Researcher: Our target is a DUF4440 domain-containing protein from Actinomycetes, possibly just one domain of it. The binder has 67 residues.

Target sequence: MTAREEVVRHHRVIERWLSGEPGQEFAEFERAHADAFTLTGPDGRTLEREQVMRQVRDLRGAAPGLRIEIRDVRVVAESGPLLVAAYQEWQEGGARRSTVVFRRAGEELRWLHLQETWLNPPA

Starting binder: MTEKERRVLEALRRSAEDKFNAILIYPILRENGSPEDKEAIKDLLPQMLEKFEREADEEIERILKEN

Folding the sequences together gives this model.
């Protein structure tokens, strides 16, 4: 699986969960993340895996009609089990510039850290 | 400001943001990673910074060559 494929796949899962599409399982979102996963959002706060899982679980259907477009995915570094990619996440309320650290797990990529800043912040 | 100048400044701004994010990732992985992750991160940071710098240089060259 390529970094582009995993970034797109994961955001489709997020999109379906947050928009409330029937049949989207939370486990599919959850198992994409390494045990030590952390997320630093545009406000600079870092959340640990359990905090992210709890927050996202509580947001099922909270964004009806949500559509997420992924742009400009490229690999920016690799070393040992780690692969780093950068990309843009675009949606109606704004766009984020993201850097993700993946850990390789067989043929899959697990999300180890996600770093985000605003590309186009909400007004 | 011309459109070319605006595009160059935007390319520089995006590069600076990417580099800043790369710098912020380093202490997080150093603090929270497995021993293997911590060793790998030493190699990752210079690669990320160099890649983002090169991307900006290439984009700026393309912008400046346009008629």
């Amino acid at each position: 699986m390529t970094a582009r494929e995993e970034v797109v796949r994961h955001h489709r899962v997020i999109e379906r969960w947050l928009s409330g599409e029937p049949g989207q399982e939370f486990a599919e979102f959850e198992r994409a993340h390494a045990d030590a996963f952390t997320l630093t959002g545009p406000d600079g706060r870092t959340l640990e895996r359990e905090q992210v899982m709890r927050q996202v679980r509580d947001l099922r259907g909270a964004a009806p009609g949500l559509r997420i477009e992924i742009r400009d995915v490229r690999v920016v570094a690799e070393s040992g089990p780690l692969l780093v990619a950068a990309y843009q996440e675009w949606q109606e309320g704004g766009a984020r510039r993201s850097t993700v650290v993946f850990r390789r797990a067989g043929e899959e990529l697990r999300w180890l850290h996600l770093q985000e800043t605003w590309l186009n912040p909400p007004a | 400001m011309t459109e070319k100048e605006r595009r160059v400044l935007e390319a520089l701004r995006r590069s600076a943001e990417d580099k800043f994010n790369a710098i912020l990732i380093y202490p997080i992985l150093r603090e929270n990673g497995s021993p293997e992750d911590k060793e790998a991160i030493k190699d990752l940071l210079p690669q990320m910074l160099e890649k983002f710098e090169r991307e900006a240089d290439e984009e700026i060259e393309r912008i400046l060559k346009e008629n």

What is the site like?

Modeller: It is mostly β-strands, with hydrophobic residues such as Val76, Leu82, Val84 and Val101 alongside Arg74, Arg97 and Arg103. Two binder helices lie against it. All structures and outcomes here are computed, and none is confirmed by experiment.

Researcher: Which way does affinity move if we mutate the binder's serine 34 to glycine, methionine 48 to leucine and glutamate 55 to aspartate?

Modeller: Downward, in the prediction. Leu48 adds target Val76 and Ala77 to methionine's contact with Val84, and Asp55 keeps the salt bridge to target Arg74. However, binder Asp43 loses its hydrogen bond to target Ser79, and binder Phe52 leaves target Ala86. Those losses may outweigh the new packing.

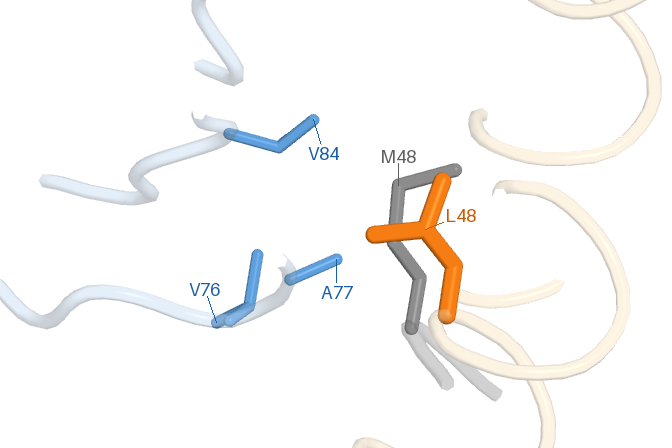
Methionine 48 to leucine near Val76, Ala77 and Val84, with the old side chain gray, the new orange and target residues blue. Dashes in these pictures mark polar contacts in a single prediction; the description keeps to bonds found in a majority of the models.

Researcher: Is leucine 29 to phenylalanine, with methionine 48 to leucine and glutamate 55 to leucine, bad news for binding?

Modeller: Yes, predicted binding suffers badly. Phe29 adds a contact with target His113, and Leu48 again spreads its packing. But uncharged Leu55 can only rest against target Arg74, so the lost salt bridge is a plausible cost.

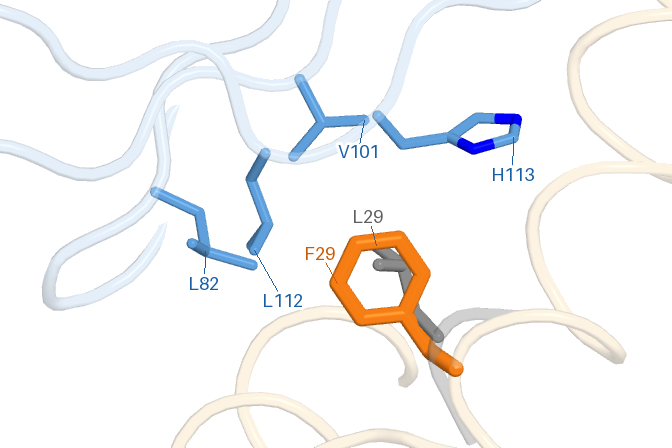
Leucine 29 to phenylalanine near target Val101, Leu112 and His113.

Researcher: What is the impact of asparagine 21 to serine and serine 34 to threonine?

Modeller: Predicted binding strength increases, making this variant the incumbent. Ser21 still touches target Gln115 but lacks asparagine's hydrogen bond to Thr117. In the binder's loop, Thr34 only grazes target Arg103, as serine does. The contacts don't explain the gain.

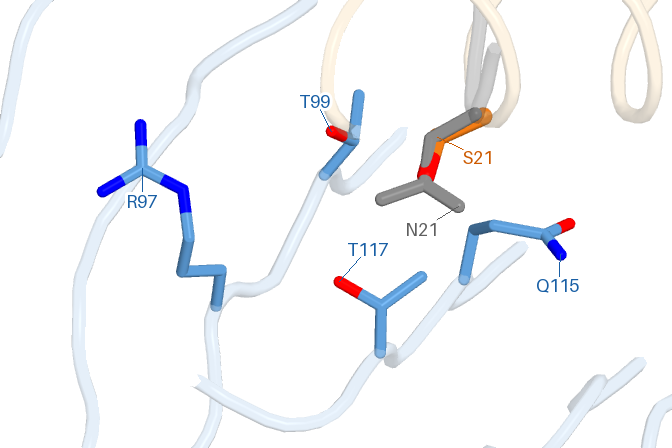
Asparagine 21 to serine near target Gln115 and Thr117.

Researcher: Do arginine 14 to glutamate, leucine 24 to glutamate and aspartate 37 to glutamate improve complementarity?

Modeller: Yes, modelled binding improves, and all three carry forward. Glu14 removes a positive charge beside target Arg97, probably easing repulsion. Glu24 hydrogen-bonds to target Gln115, where leucine only packs. The longer Glu37 keeps the salt bridge to target Arg103 and also reaches Pro81. Any of them could contribute.

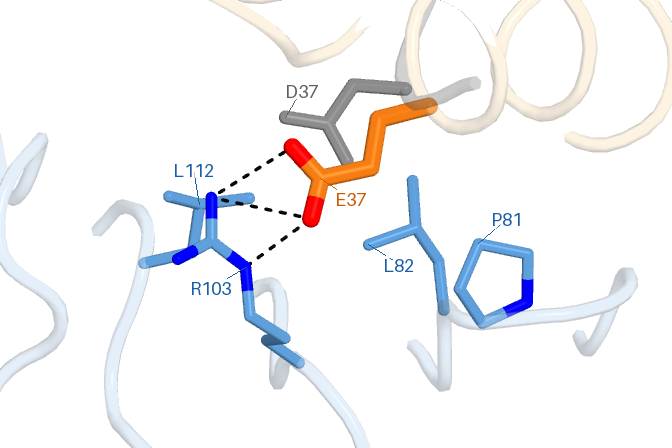
Aspartate 37 to glutamate near target Pro81, Leu82 and Arg103.

Researcher: Do glutamate 24 to aspartate, glutamate 36 to glutamine and phenylalanine 52 to leucine weaken or strengthen the association?

Modeller: They are predicted to weaken it greatly. The shorter Asp24 loses the hydrogen bond to target Gln115, and Gln36 leaves target Pro81. Leu52 scarcely reaches the target, whereas phenylalanine's ring covers Val76 and Ala86.

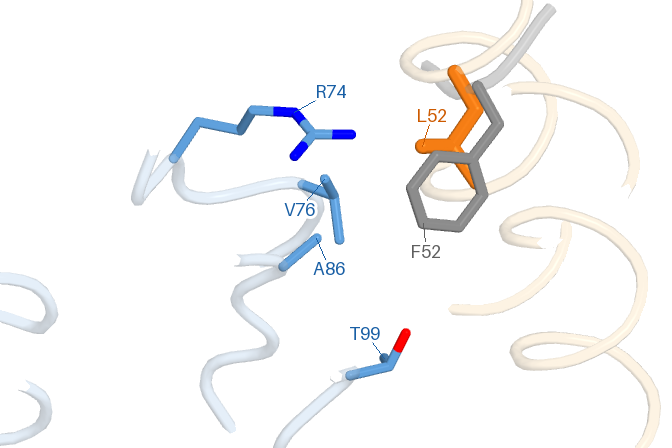
Phenylalanine 52 to leucine near target Arg74, Val76 and Ala86.

Researcher: Where does affinity go with arginine 13 to threonine and isoleucine 25 to histidine?

Modeller: Far downward, by the prediction. Position 13 makes no lasting contact either way. His25 trades isoleucine's contact with target Gln115 for Val101, and binder Glu24 loses its hydrogen bond. A polar ring may suit this spot less than a branched hydrocarbon.

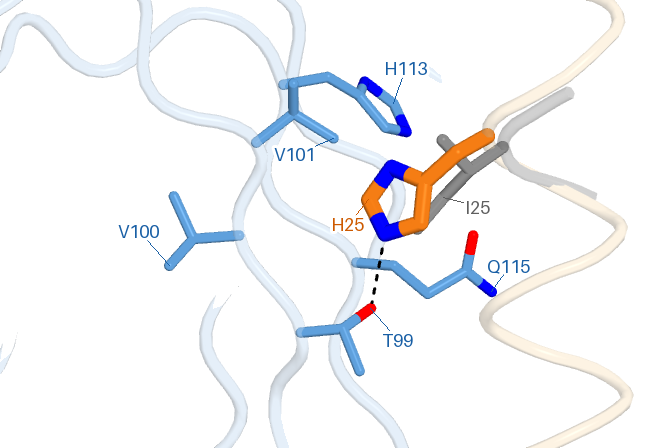
Isoleucine 25 to histidine near target Thr99, Val101, His113 and Gln115.

Researcher: Is it bad news to change glutamate 24 to glutamine, isoleucine 28 to glutamate and glutamate 36 to leucine?

Modeller: Yes, binding is expected to suffer. Gln24 keeps the hydrogen bond to target Gln115, while Glu28 and Leu36 keep their contacts with target His113 and Pro81. The contacts offer no clear explanation, though partly burying a charge at position 28 could be costly.

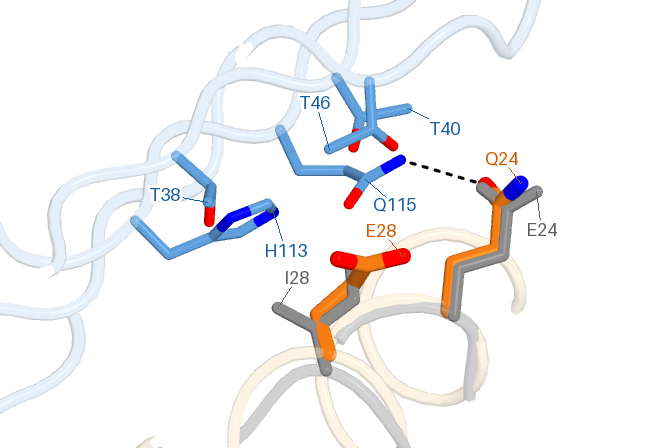
Isoleucine 28 to glutamate and glutamate 24 to glutamine near target His113 and Gln115.

Researcher: How do isoleucine 28 to valine, methionine 48 to serine and lysine 51 to phenylalanine affect binding strength?

Modeller: It decreases sharply in the model. Val28 keeps target His113 and adds Thr38, while Phe51 keeps target Val76 and adds Arg74. Small, polar Ser48 hardly reaches target Val84, so losing methionine's hydrophobic packing is the likeliest cause.

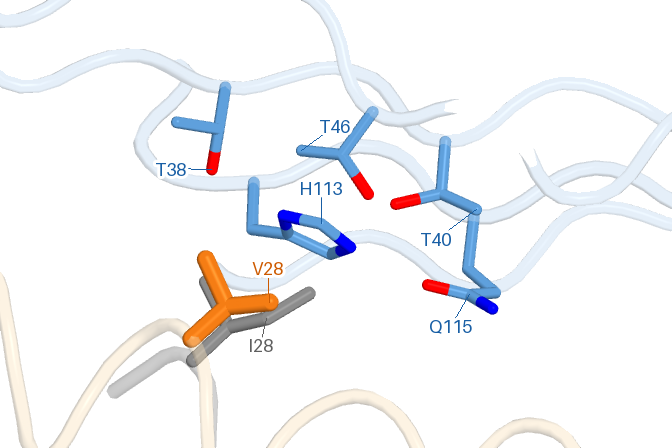
Isoleucine 28 to valine near target Thr38 and His113.

Researcher: Is the fit better with alanine 40 to valine, leucine 44 to asparagine and glutamate 55 to aspartate?

Modeller: No, predicted binding is much worse, with no reliable pose to read contacts from. In the incumbent, Ala40 sits against target Ser79 and Leu82, where valine might be cramped. Asn44 would put a polar amide where leucine meets target Leu82 and Val84.

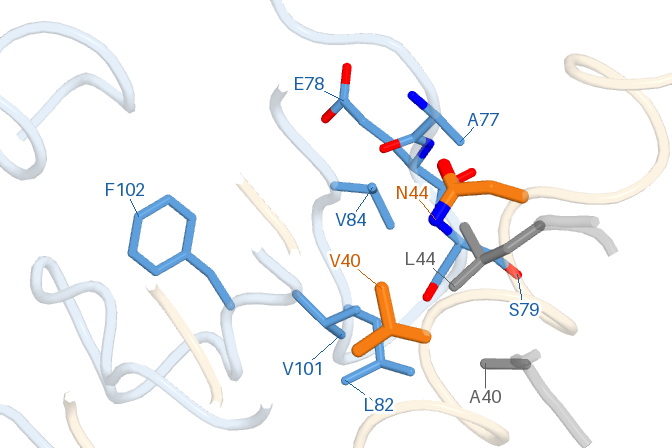
Leucine 44 to asparagine and alanine 40 to valine, laid onto the earlier pose near target Ser79, Leu82 and Val84.

Researcher: Does the association weaken or strengthen with isoleucine 25 to histidine and leucine 44 to arginine?

Modeller: It weakens in the prediction. The binder takes a different pose, in which neither new residue holds a target contact. Both replace hydrophobic interface residues, and a long, charged arginine probably fits poorly beside target Leu82 and Val84.

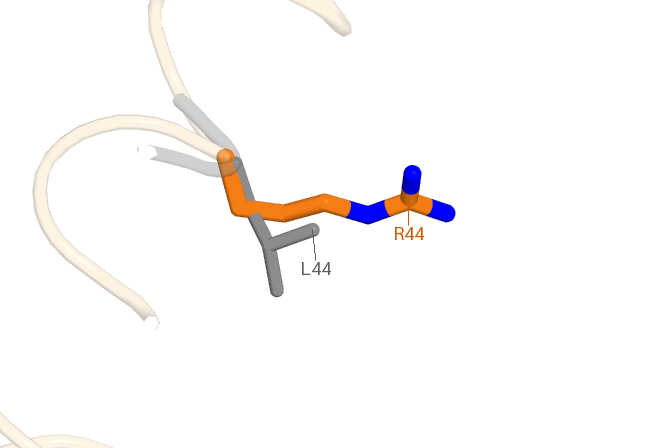
Leucine 44 to arginine, with the old binder laid onto the new pose and no target residue close enough to draw.

Researcher: Which way does affinity move with glutamate 24 to lysine, glutamate 36 to glycine and aspartate 43 to histidine?

Modeller: Steeply downward, as computed, and the pose is uncertain. The incumbent's three acids contact target Gln115, Pro81 and Ser79, respectively. Replacing them makes the binder more positive against a site bearing several arginines, and glycine may loosen its second helix.

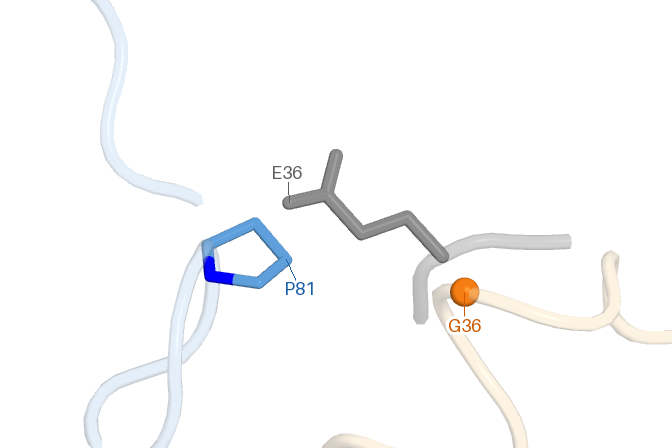
Glutamate 36 to glycine, laid onto the earlier pose near target Pro81.

Researcher: Do aspartate 43 to glutamate, methionine 48 to phenylalanine and phenylalanine 52 to methionine spell trouble?

Modeller: Yes, predicted binding suffers heavily. Glu43 keeps the hydrogen bond to target Ser79. Phe48 adds target Val76 and Thr99, but Met52 loses target Ala86. A ring at 48 may be unable to substitute for one at 52.

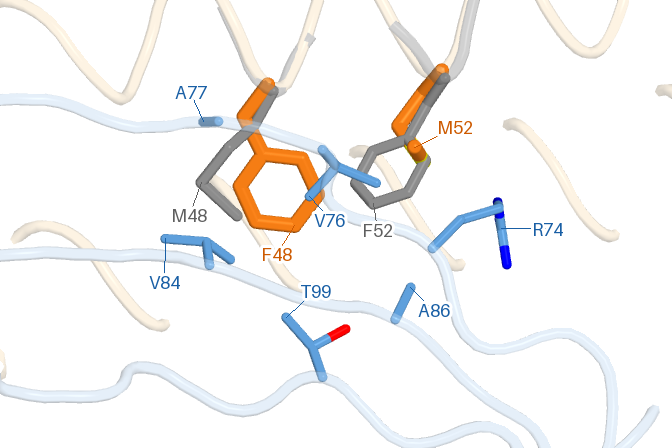
Methionine 48 to phenylalanine and phenylalanine 52 to methionine near target Val76, Val84, Ala86 and Thr99.

Researcher: What is the impact of glutamate 14 to arginine, glutamate 37 to aspartate and lysine 51 to phenylalanine?

Modeller: Predicted binding strength is about the same, so the incumbent stays. Arg14 again puts like charges together at target Arg97, and Asp37 loses target Pro81 but still pairs with Arg103. Phe51's added packing against target Arg74 may compensate, or the two reversions may simply matter little.

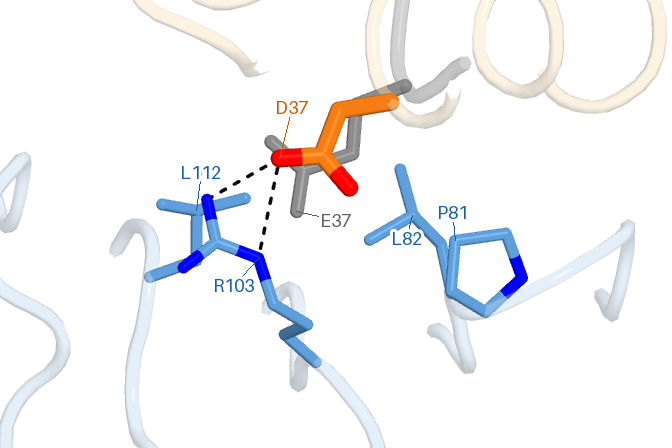
Glutamate 37 to aspartate near target Pro81, Leu82 and Arg103.

Researcher: Do threonine 34 to tryptophan and glutamine 47 to lysine improve complementarity?

Modeller: No, modelled binding worsens greatly, with no dependable pose. The incumbent's Gln47 touches target Ala77 and hydrogen-bonds to the backbone of Glu78, which lysine may fail to reproduce. Tryptophan could also crowd the loop near target Arg103.

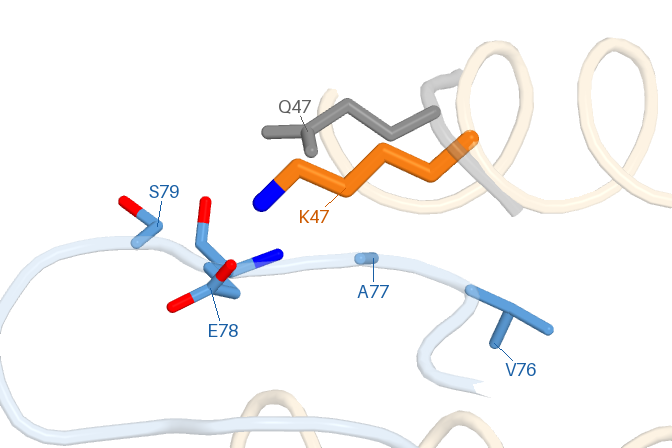
Glutamine 47 to lysine, laid onto the earlier pose near target Ala77 and Glu78.

Researcher: Do proline 27 to arginine, leucine 29 to isoleucine and leucine 44 to alanine weaken or strengthen the association?

Modeller: They strengthen it in the prediction, giving a new incumbent. Position 27 has no lasting target contact, but removing proline may steady the first helix. Ile29 keeps target Leu112 and loses His113. Ala44 gives up most of leucine's packing, yet binder Ile41 now meets target Leu82, and binder Ala40 gains a backbone hydrogen bond to target Ser79. Less bulk may let the second helix settle closer. The gain comes despite binder Glu24 losing its hydrogen bond.

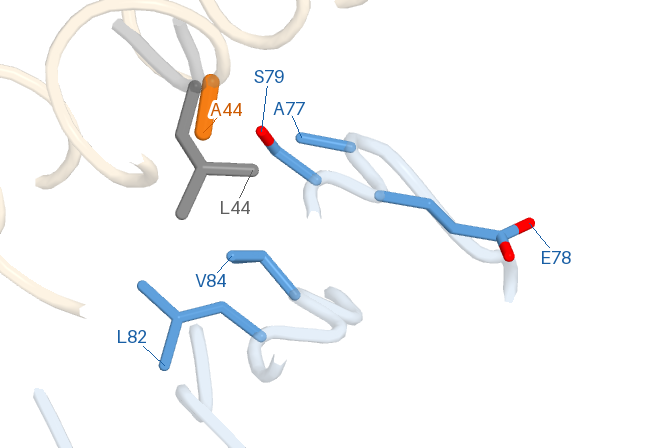
Leucine 44 to alanine near target Ala77, Ser79, Leu82 and Val84.

Researcher: Where does affinity go with alanine 40 to glycine, glutamine 47 to phenylalanine and phenylalanine 52 to asparagine?

Modeller: A long way down, the model predicts, and it finds no trustworthy pose. Gly40 would lose alanine's packing on target Ser79, Pro81 and Leu82. Phe47's ring cannot hydrogen-bond to target Glu78, and Asn52 would remove the aromatic cover from target Val76 and Ala86.

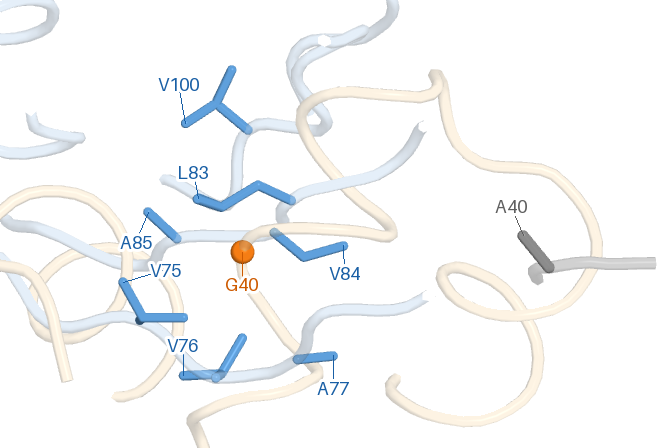
Alanine 40 to glycine, laid onto the earlier pose with target Val76, Ala77 and Val84 drawn.

Researcher: Which design is best overall?

Modeller: The incumbent, with Glu14, Ser21, Glu24, Arg27, Ile29, Thr34, Glu37 and Ala44. It is predicted to bind far better than the start, with a confidently modelled interface.

Final binder: MTEKERRVLEALRESAEDKFSAIEIYRIIRENGTPEEKEAIKDALPQMLEKFEREADEEIERILKEN

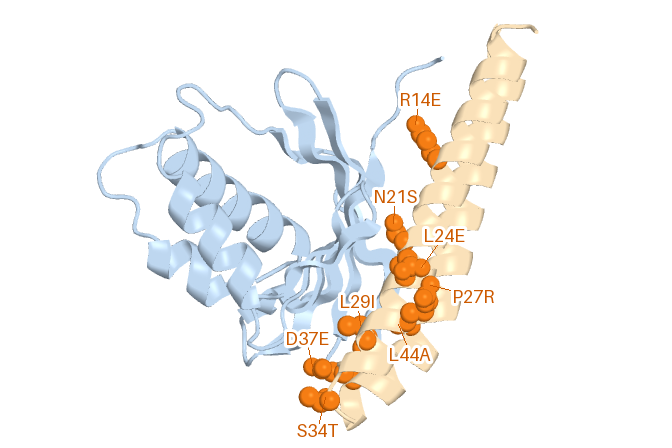
The final complex, with the target pale blue, the binder pale orange and side chains that differ from the start as orange spheres.

Researcher: What does this target want from a binder?

Modeller: The predictions favor hydrophobic packing flanked by acids, though every variant combines mutations, so individual roles are inferred. On the first helix, Ile25, Ile28 and Ile29 cover target Val101, His113 and Leu112. On the second, Ile41 meets target Leu82, while Met48 and aromatic Phe52 cover target Val76, Val84 and Ala86. Small alanines suit positions 40 and 44.

Binder Glu14 and Asp18 pair with target Arg97, Glu37 with Arg103, and Glu55 with Arg74. Binder Asp43 and Gln47 supply hydrogen bonds to target Ser79 and the Glu78 backbone.

The predictions argue against polar or charged replacements at binder positions 25, 28, 44 and 48, and against giving up Gln47, the ring at 52 or the charge at 55. Extra contacts alone are a poor guide, since several variants gain them and still lose predicted affinity.